The target is a helix-turn-helix domain protein from Gimesia aquarii. The site is a largely helical surface in its C-terminal half, where hydrophobic side chains lie among charged ones.

Target sequence: MEPVKCIIGFTVAAERWDVSDKAIRNWIKKGLPVSGSQRRRVFDVSECDAWVASYRDEMLISREEYELFAAECVIEARDQMLTLPKEMRRHLCKKCQSKVKEMQTMIEQTLQRLSEIEEGPKK

Starting minibinder sequence: MSLIDYIDEVMDLLEDLTDLSDEIKREADRGSEDEVLDLIDEFEYTARKTFGSAMEIIRILRS

Predicted starting complex, target first:
Amino acid sequence: MEPVKCIIGFTVAAERWDVSDKAIRNWIKKGLPVSGSQRRRVFDVSECDAWVASYRDEMLISREEYELFAAECVIEARDQMLTLPKEMRRHLCKKCQSKVKEMQTMIEQTLQRLSEIEEGPKK
Amino acid sequence: MSLIDYIDEVMDLLEDLTDLSDEIKREADRGSEDEVLDLIDEFEYTARKTFGSAMEIIRILRS
Repeated sequence: MEPVKCIIGFTVAAERWDVSDKAIRNWIKKGLPVSGSQRRRVFDVSECDAWVASYRDEMLISREEYELFAAECVIEARDQMLTLPKEMRRHLCKKCQSKVKEMQTMIEQTLQRLSEIEEGPKK
Repeated sequence: MSLIDYIDEVMDLLEDLTDLSDEIKREADRGSEDEVLDLIDEFEYTARKTFGSAMEIIRILRS
């Protein structure tokens, strides 16, 4: 099927890429290719399709980066909650060591629960 | 709360845990047993909050 070479107007562009007219205006500010007069905006289909595909891929990558960072925060939290009580115990009297040991048991039990949620029941 | 909000909260709470651990060591070196016991209670409370926020992160990542 021969593609349409150009799209004229914001409404037709919005329909092609399944977004609002406002989104098209925002995309122009961000670099969506556009030409034509003030009354008659022209969008080259090949250039715009490539730009839109690239833009959408960048949005997905940003979300994946946040999700990876979030997972790293959970791992750091587990490591610190296991490590800090062990480190502080070496500085404590026997009475305080006993209290920290009780806390360590609670932490270890809670982290076991967290690991079960993280792995899930399905394979 | 959003994923970013929970990340920020966990990072703040981890800093608090580190600060409490350092304070516990300092008070132990001073021989302040009652203060050390109070600080251990505060550490436990802060750890429980950290677990809560970490669980919310996992829930969001799995949804």

The binder has 63 residues and two helices. Helix 1 runs along the target from Y66 to H91, while helix 2 follows target C93 to E119 and also meets A70, V74 and M81. All structures and binding changes are computed by a model, not measured. Substitutions are in the binder, and each mutant is built from and compared with the baseline, the best design up to that point.

With I40V/E44Q/A54Q included, the binder is predicted to fall far short of the baseline. V40 and Q44 keep their predecessors' partners, including target M103. Q54 reaches target A77 and L114, while binder I58 loses target V74. A larger, polar side chain may fit poorly in this hydrophobic patch.

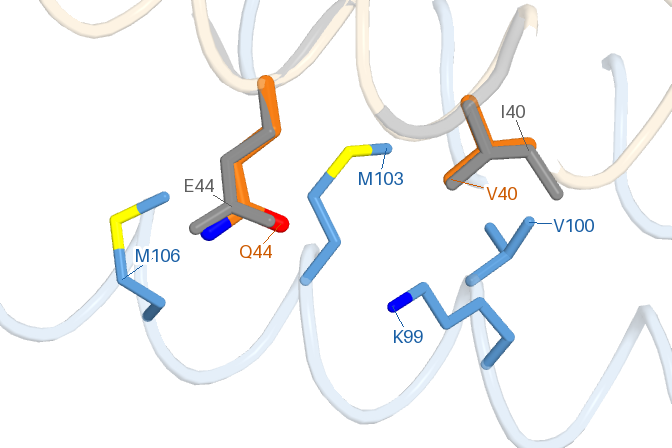
I40V/E44Q beside target K99, V100, M103 and M106, with old side chains in gray, new ones in orange and target residues in blue. These views use one predicted model apiece and draw its polar contacts as dashes; a bond that most other predictions lack is treated as absent in the text.

Carrying E33Y/E44V/R62H, the binder is expected to attach much less firmly. The original residues meet target C93, M103/M106 and I117 through E119, respectively. The mutant has no reliable modelled placement, so the cause cannot be traced.

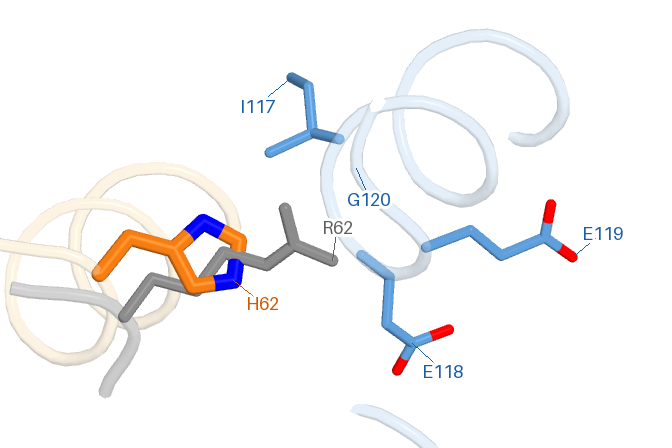
R62H, overlaid on the baseline pose, with target I117, E118, E119 and G120.

As a result of K25I/V36A/Y45D, predicted affinity decreases. I25 keeps target M88 and H91, and position 45 has no consistent contact in either form. A36 loses target C96, suggesting that alanine is too short here.

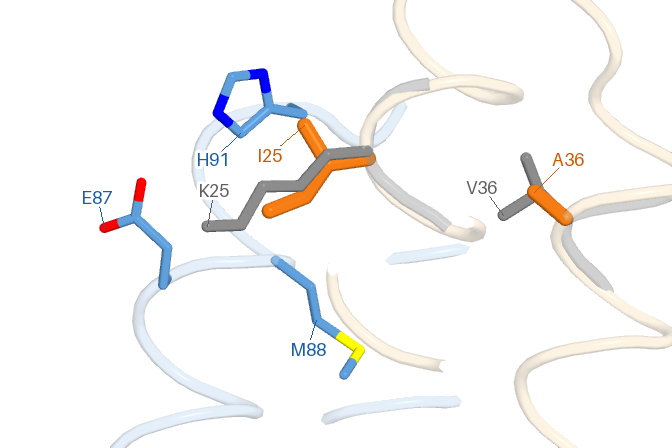
K25I/V36A with target E87, M88 and H91.

For M11Q/E44W/R62K, modelled affinity improves. W44 retains target M103 and M106 and adds I107, and its broad ring plausibly suits this hydrophobic surface better than a carboxylate does. Q11 only grazes target F69 and C73, against which methionine rested, and K62 stays against target E118 without arginine's backbone hydrogen bonds. No substitution is isolated, and all three enter the baseline.

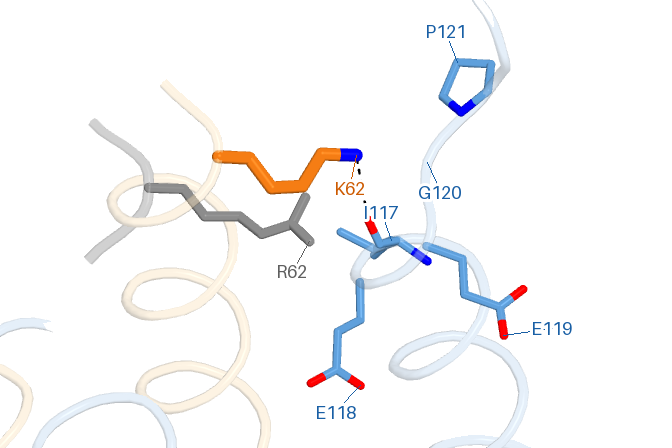
R62K with target residues I117 through P121.

With D8E/E33Y/A54R, the binder is predicted to underperform the baseline by a wide margin. It adopts a different pose: Y33 leaves target C93 for S62, R63 and Y66, and R54 hydrogen-bonds to target Q80 and T83. Position 8 remains without a lasting contact. Arginine may be too large for the space alanine occupied near target V74 and L114.

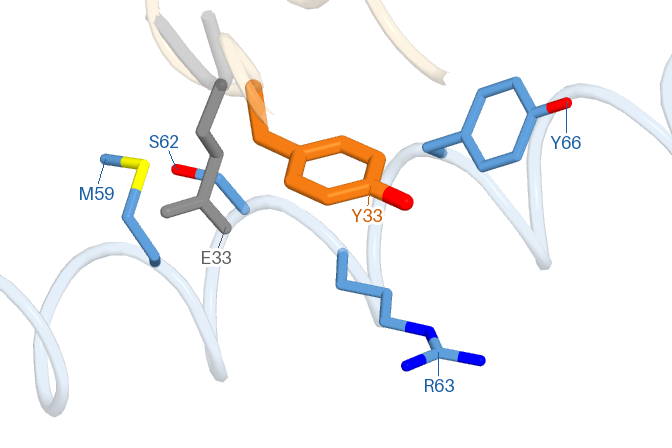
E33Y with target M59, S62, R63 and Y66.

The K25H/A47M/M55Y mutant is expected to attach less firmly. H25 keeps target H91 but loses M88, and binder S21 loses target L84. M47 engages target M81 and I107 where alanine only brushed M81, and Y55 retains target L114 and I117. The losses along helix 1 may outweigh the added contact.

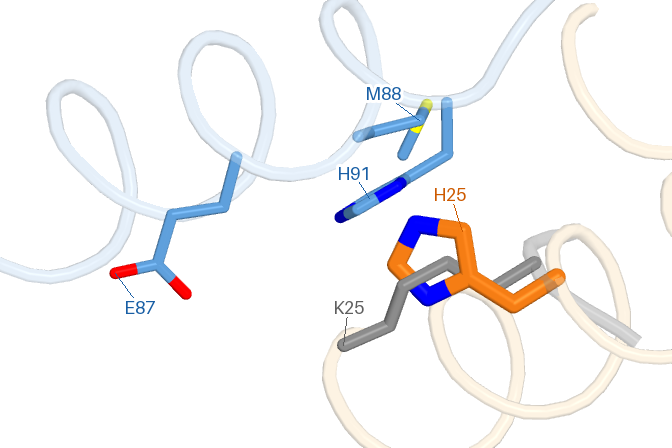
K25H with target E87, M88 and H91.

Following M1Q/I24Y/L37V, computed affinity drops sharply, and no dependable pose emerges. In the baseline, M1 has no regular partner, I24 rests on target M88, and L37 on target C96 and K99. The changes to these two interface side chains are the likelier causes.

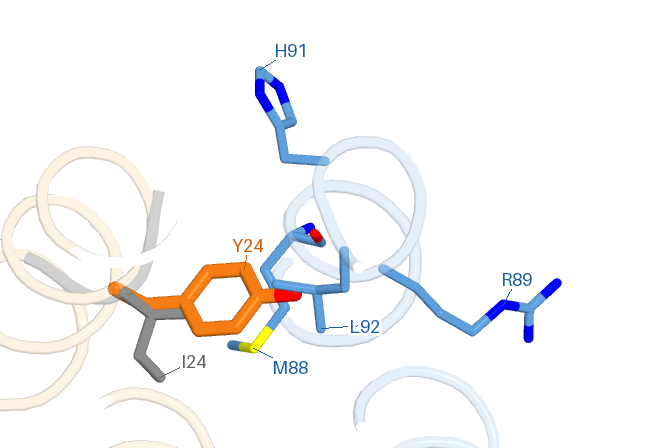
I24Y, overlaid on the baseline pose, with target M88, R89, H91 and L92.

For L14F/L37I/A47L, predicted affinity is much worse, and the binder cannot be placed with confidence. Baseline L14 lies against target E76, A77 and Q80, L37 against C96 and K99, and A47 near M81. Enlarging both 14 and 47 could crowd the middle of the interface.

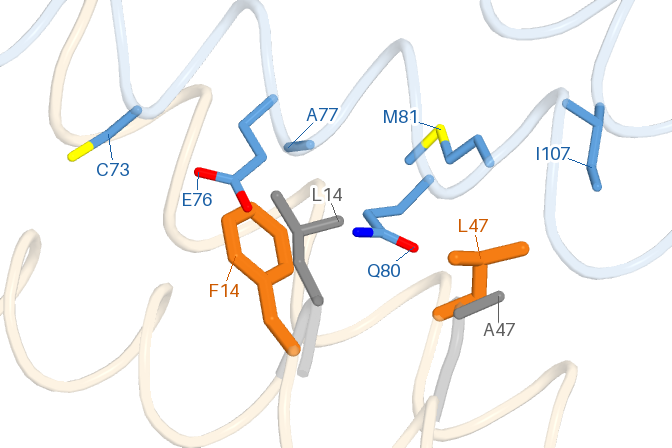
L14F/A47L with target C73, E76, A77, Q80, M81 and I107.

With K25I/V36A/K62R, the binder is predicted to trail the baseline. I25 holds target M88 and H91, and R62 gains a hydrogen bond to the target E118 backbone and a contact with K122. A36 makes only marginal contact with target C96. Both mutants sharing K25I/V36A fare worse, which implicates that pair without separating its members.

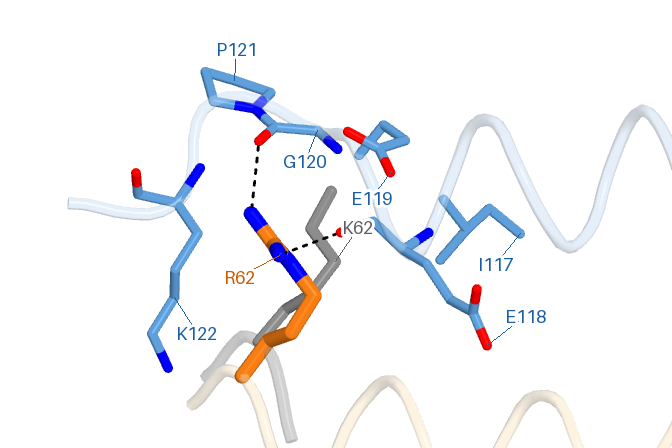
K62R with target residues I117 through K122.

Carrying M1A/V36M/I58W, the binder should attach far less firmly according to the model, which finds no convincing pose. M1 has no stable contact to lose, and V36 normally meets target C96. I58 sits among target V74, L114, I117 and E118, where tryptophan may be too bulky.

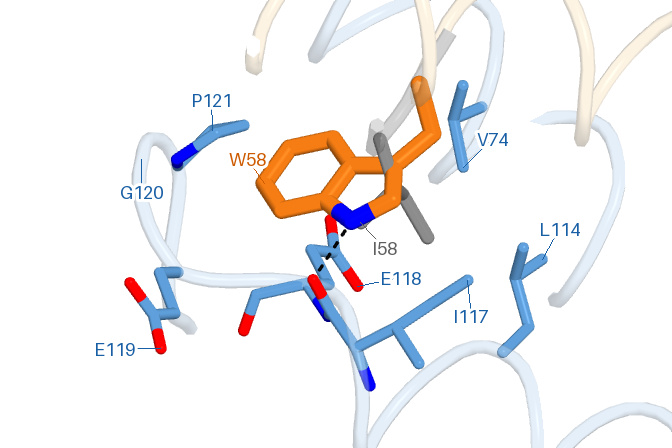
I58W with target V74, L114 and I117 through P121.

As a result of I7A/S21R/F51M, predicted affinity increases. Where serine met only target L84, R21 also reaches M88 and forms a salt bridge with E87, pairing a long aliphatic stem with a complementary charge. A7 keeps target F69 and A70, M51 keeps target M81, I107, T110 and L111, and binder Q11 now settles against target F69 and C73. The arginine is a plausible contributor, though it is not tested alone. All three substitutions join the baseline.

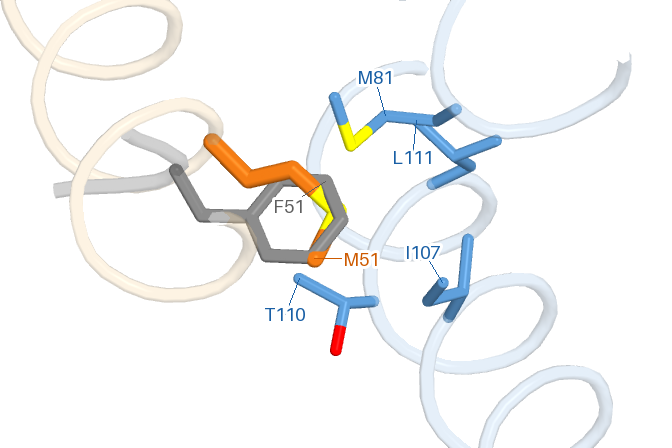
F51M with target M81, I107, T110 and L111.

For I4V/I24P/K62Y, modelled affinity worsens greatly. V4 and P24 keep target Y66 and M88, respectively. Y62 stays against target E118 but gives up I117 and the hydrogen bond to the E118 backbone that lysine makes in the current baseline. Proline may also distort helix 1.

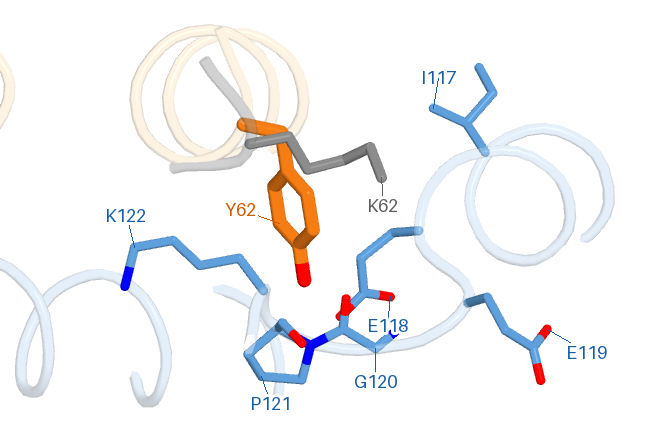
K62Y with target residues I117 through K122.

With V36A/F43A/K62R, the binder is predicted to lag far behind the baseline. F43 spans target L84, P85, M88 and M103, whereas A43 only skims the methionines, and A36 withdraws from target C96. R62 hydrogen-bonds to the target backbone from I117 to E119, but this apparently cannot replace the lost hydrophobic contact.

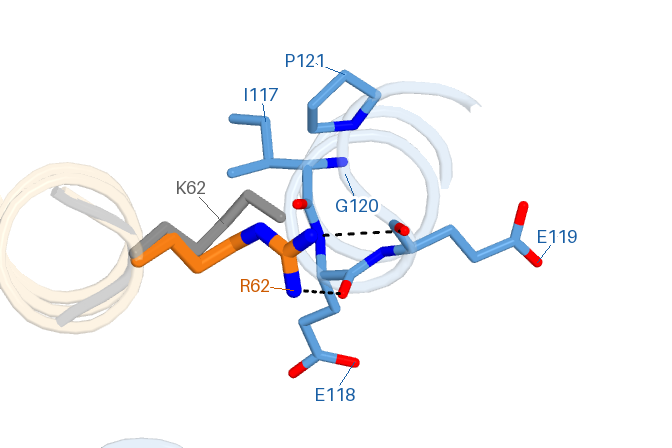
K62R with target residues I117 through P121.

The V10T/L37Y/A47L mutant is expected to attach much less firmly. T10 loosens the contact valine made with target C73, while Y37 retains target K95, C96 and K99. L47 engages target M81 and I107, but binder L17 loses the former and W44 the latter, suggesting that leucine displaces its neighbours.

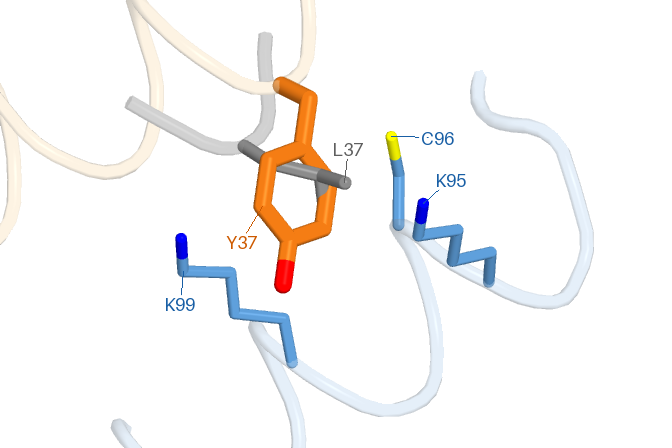
L37Y with target K95, C96 and K99.

After T18I/A28H/L37Y, predicted affinity holds roughly steady, and the baseline is kept. I18 closes onto target L84, and H28 meets target L92 and C93, hydrogen-bonding to the C93 backbone. Y37 loses target K95, and binder F43 loses target P85. Tyrosine is tolerated here, which points toward V10T or A47L in the previous mutant.

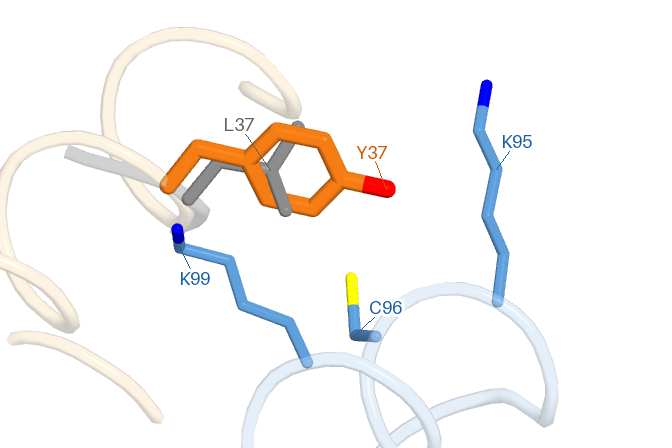
L37Y with target K95, C96 and K99.

For E33D/T50I/M51T, modelled affinity is approximately maintained, leaving the baseline in place. D33 adds target C96 to C93, and I50 stays on target M81. T51 keeps only target T110, losing M81, I107 and L111. The contacts do not clearly explain why this costs so little.

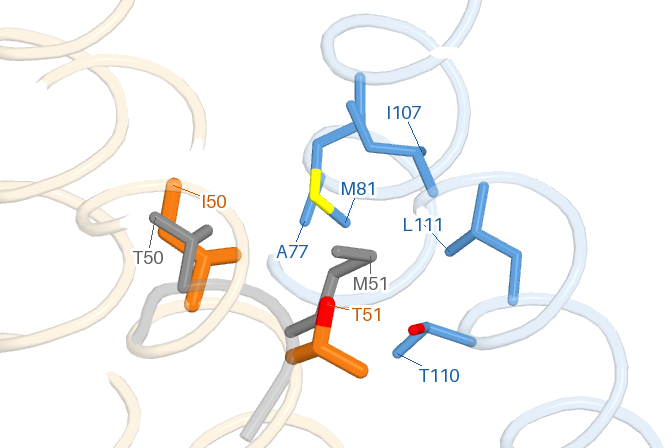
T50I/M51T with target A77, M81, I107, T110 and L111.

With A7G/Q11N/I40T, the binder is predicted to do far worse than the baseline, and its placement is uncertain. Baseline A7 and Q11 cover target F69, A70 and C73, while I40 meets target C96, K99 and V100. Each substitution removes nonpolar surface and lowers helix propensity, and either effect could contribute.

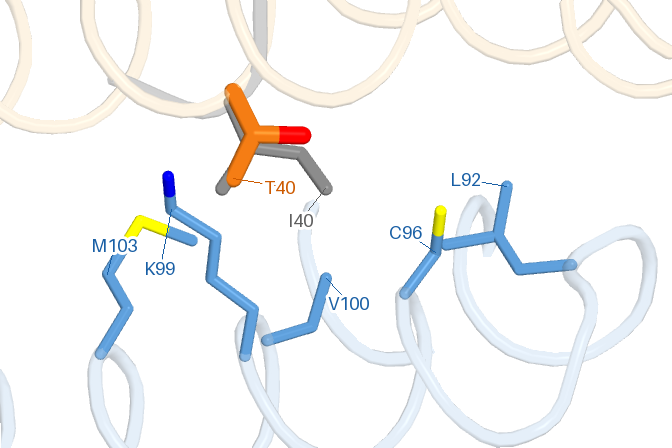
I40T, overlaid on the baseline pose, with target L92, C96, K99, V100 and M103.

Carrying L14F/I40W/D41H, the binder is expected to attach far less firmly. The pose shifts, with W40 leaving target C96, K99 and V100 for L84, P85, M103 and I107. F14 loses target A77 and Q80, and H41 lacks aspartate's salt bridge to target K99. The large rings probably do not fit the original arrangement.

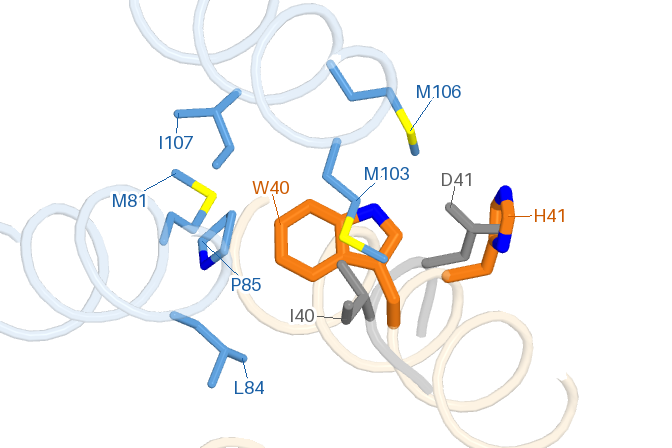
I40W/D41H with target M81, L84, P85, M103, M106 and I107.

As a result of Q11V/L14I/L61M, predicted affinity changes little, and the baseline stands. V11 sits loosely against target F69 and C73, I14 keeps target E76 and A77 but loses Q80, and M61 keeps target E67 but loses A71. These peripheral contacts appear dispensable in this combination.

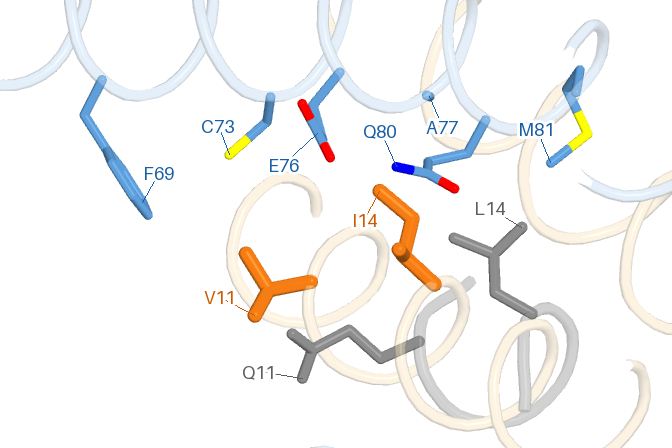
Q11V/L14I with target F69, C73, E76, A77, Q80 and M81.

The best design overall carries I7A/M11Q/S21R/E44W/F51M/R62K. It is predicted to bind better than the starting design, and its interface is modelled with confidence.

Final sequence: MSLIDYADEVQDLLEDLTDLRDEIKREADRGSEDEVLDLIDEFWYTARKTMGSAMEIIRILKS

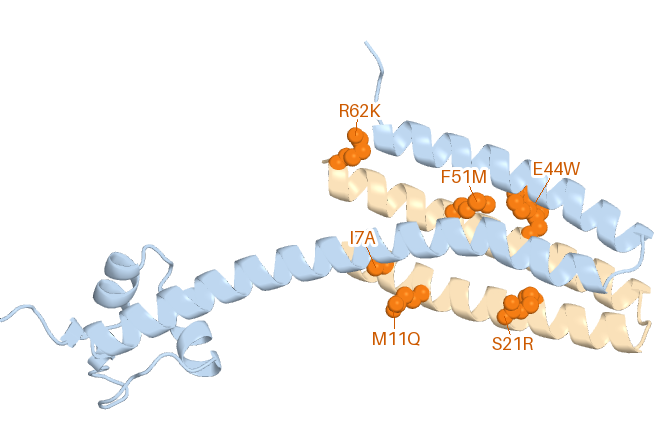
The final complex, with the target in pale blue, the binder in pale orange and side chains that differ from the start as orange spheres.

The predictions favor a hydrophobic face on binder helix 2, although the substitutions come in groups and individual roles are inferred. That face places F43 against target L84, P85, M88 and M103, and W44 against target M103, M106 and I107. Medium-sized aliphatic residues flank them: V36 and I40 near target C96, and I58 near target V74 and L114. On helix 1, the preferred arrangement has V10 at target C73, leucine or isoleucine at 14 over target A77, and I24 at target M88. Complementary charges suit the edges, with binder R21 facing target E87, D41 facing K99 and K62 beside E118.

Binder positions 11, 50, 51 and 61 appear more permissive, and 37 can accept tyrosine. The predictions argue against enlarging A47 or A54, placing aromatic rings at 14, 40 or 58, trimming V36 or F43 to alanine, and putting proline within a helix. Extra hydrogen bonds at the periphery do not appear to make up for a poorer hydrophobic fit.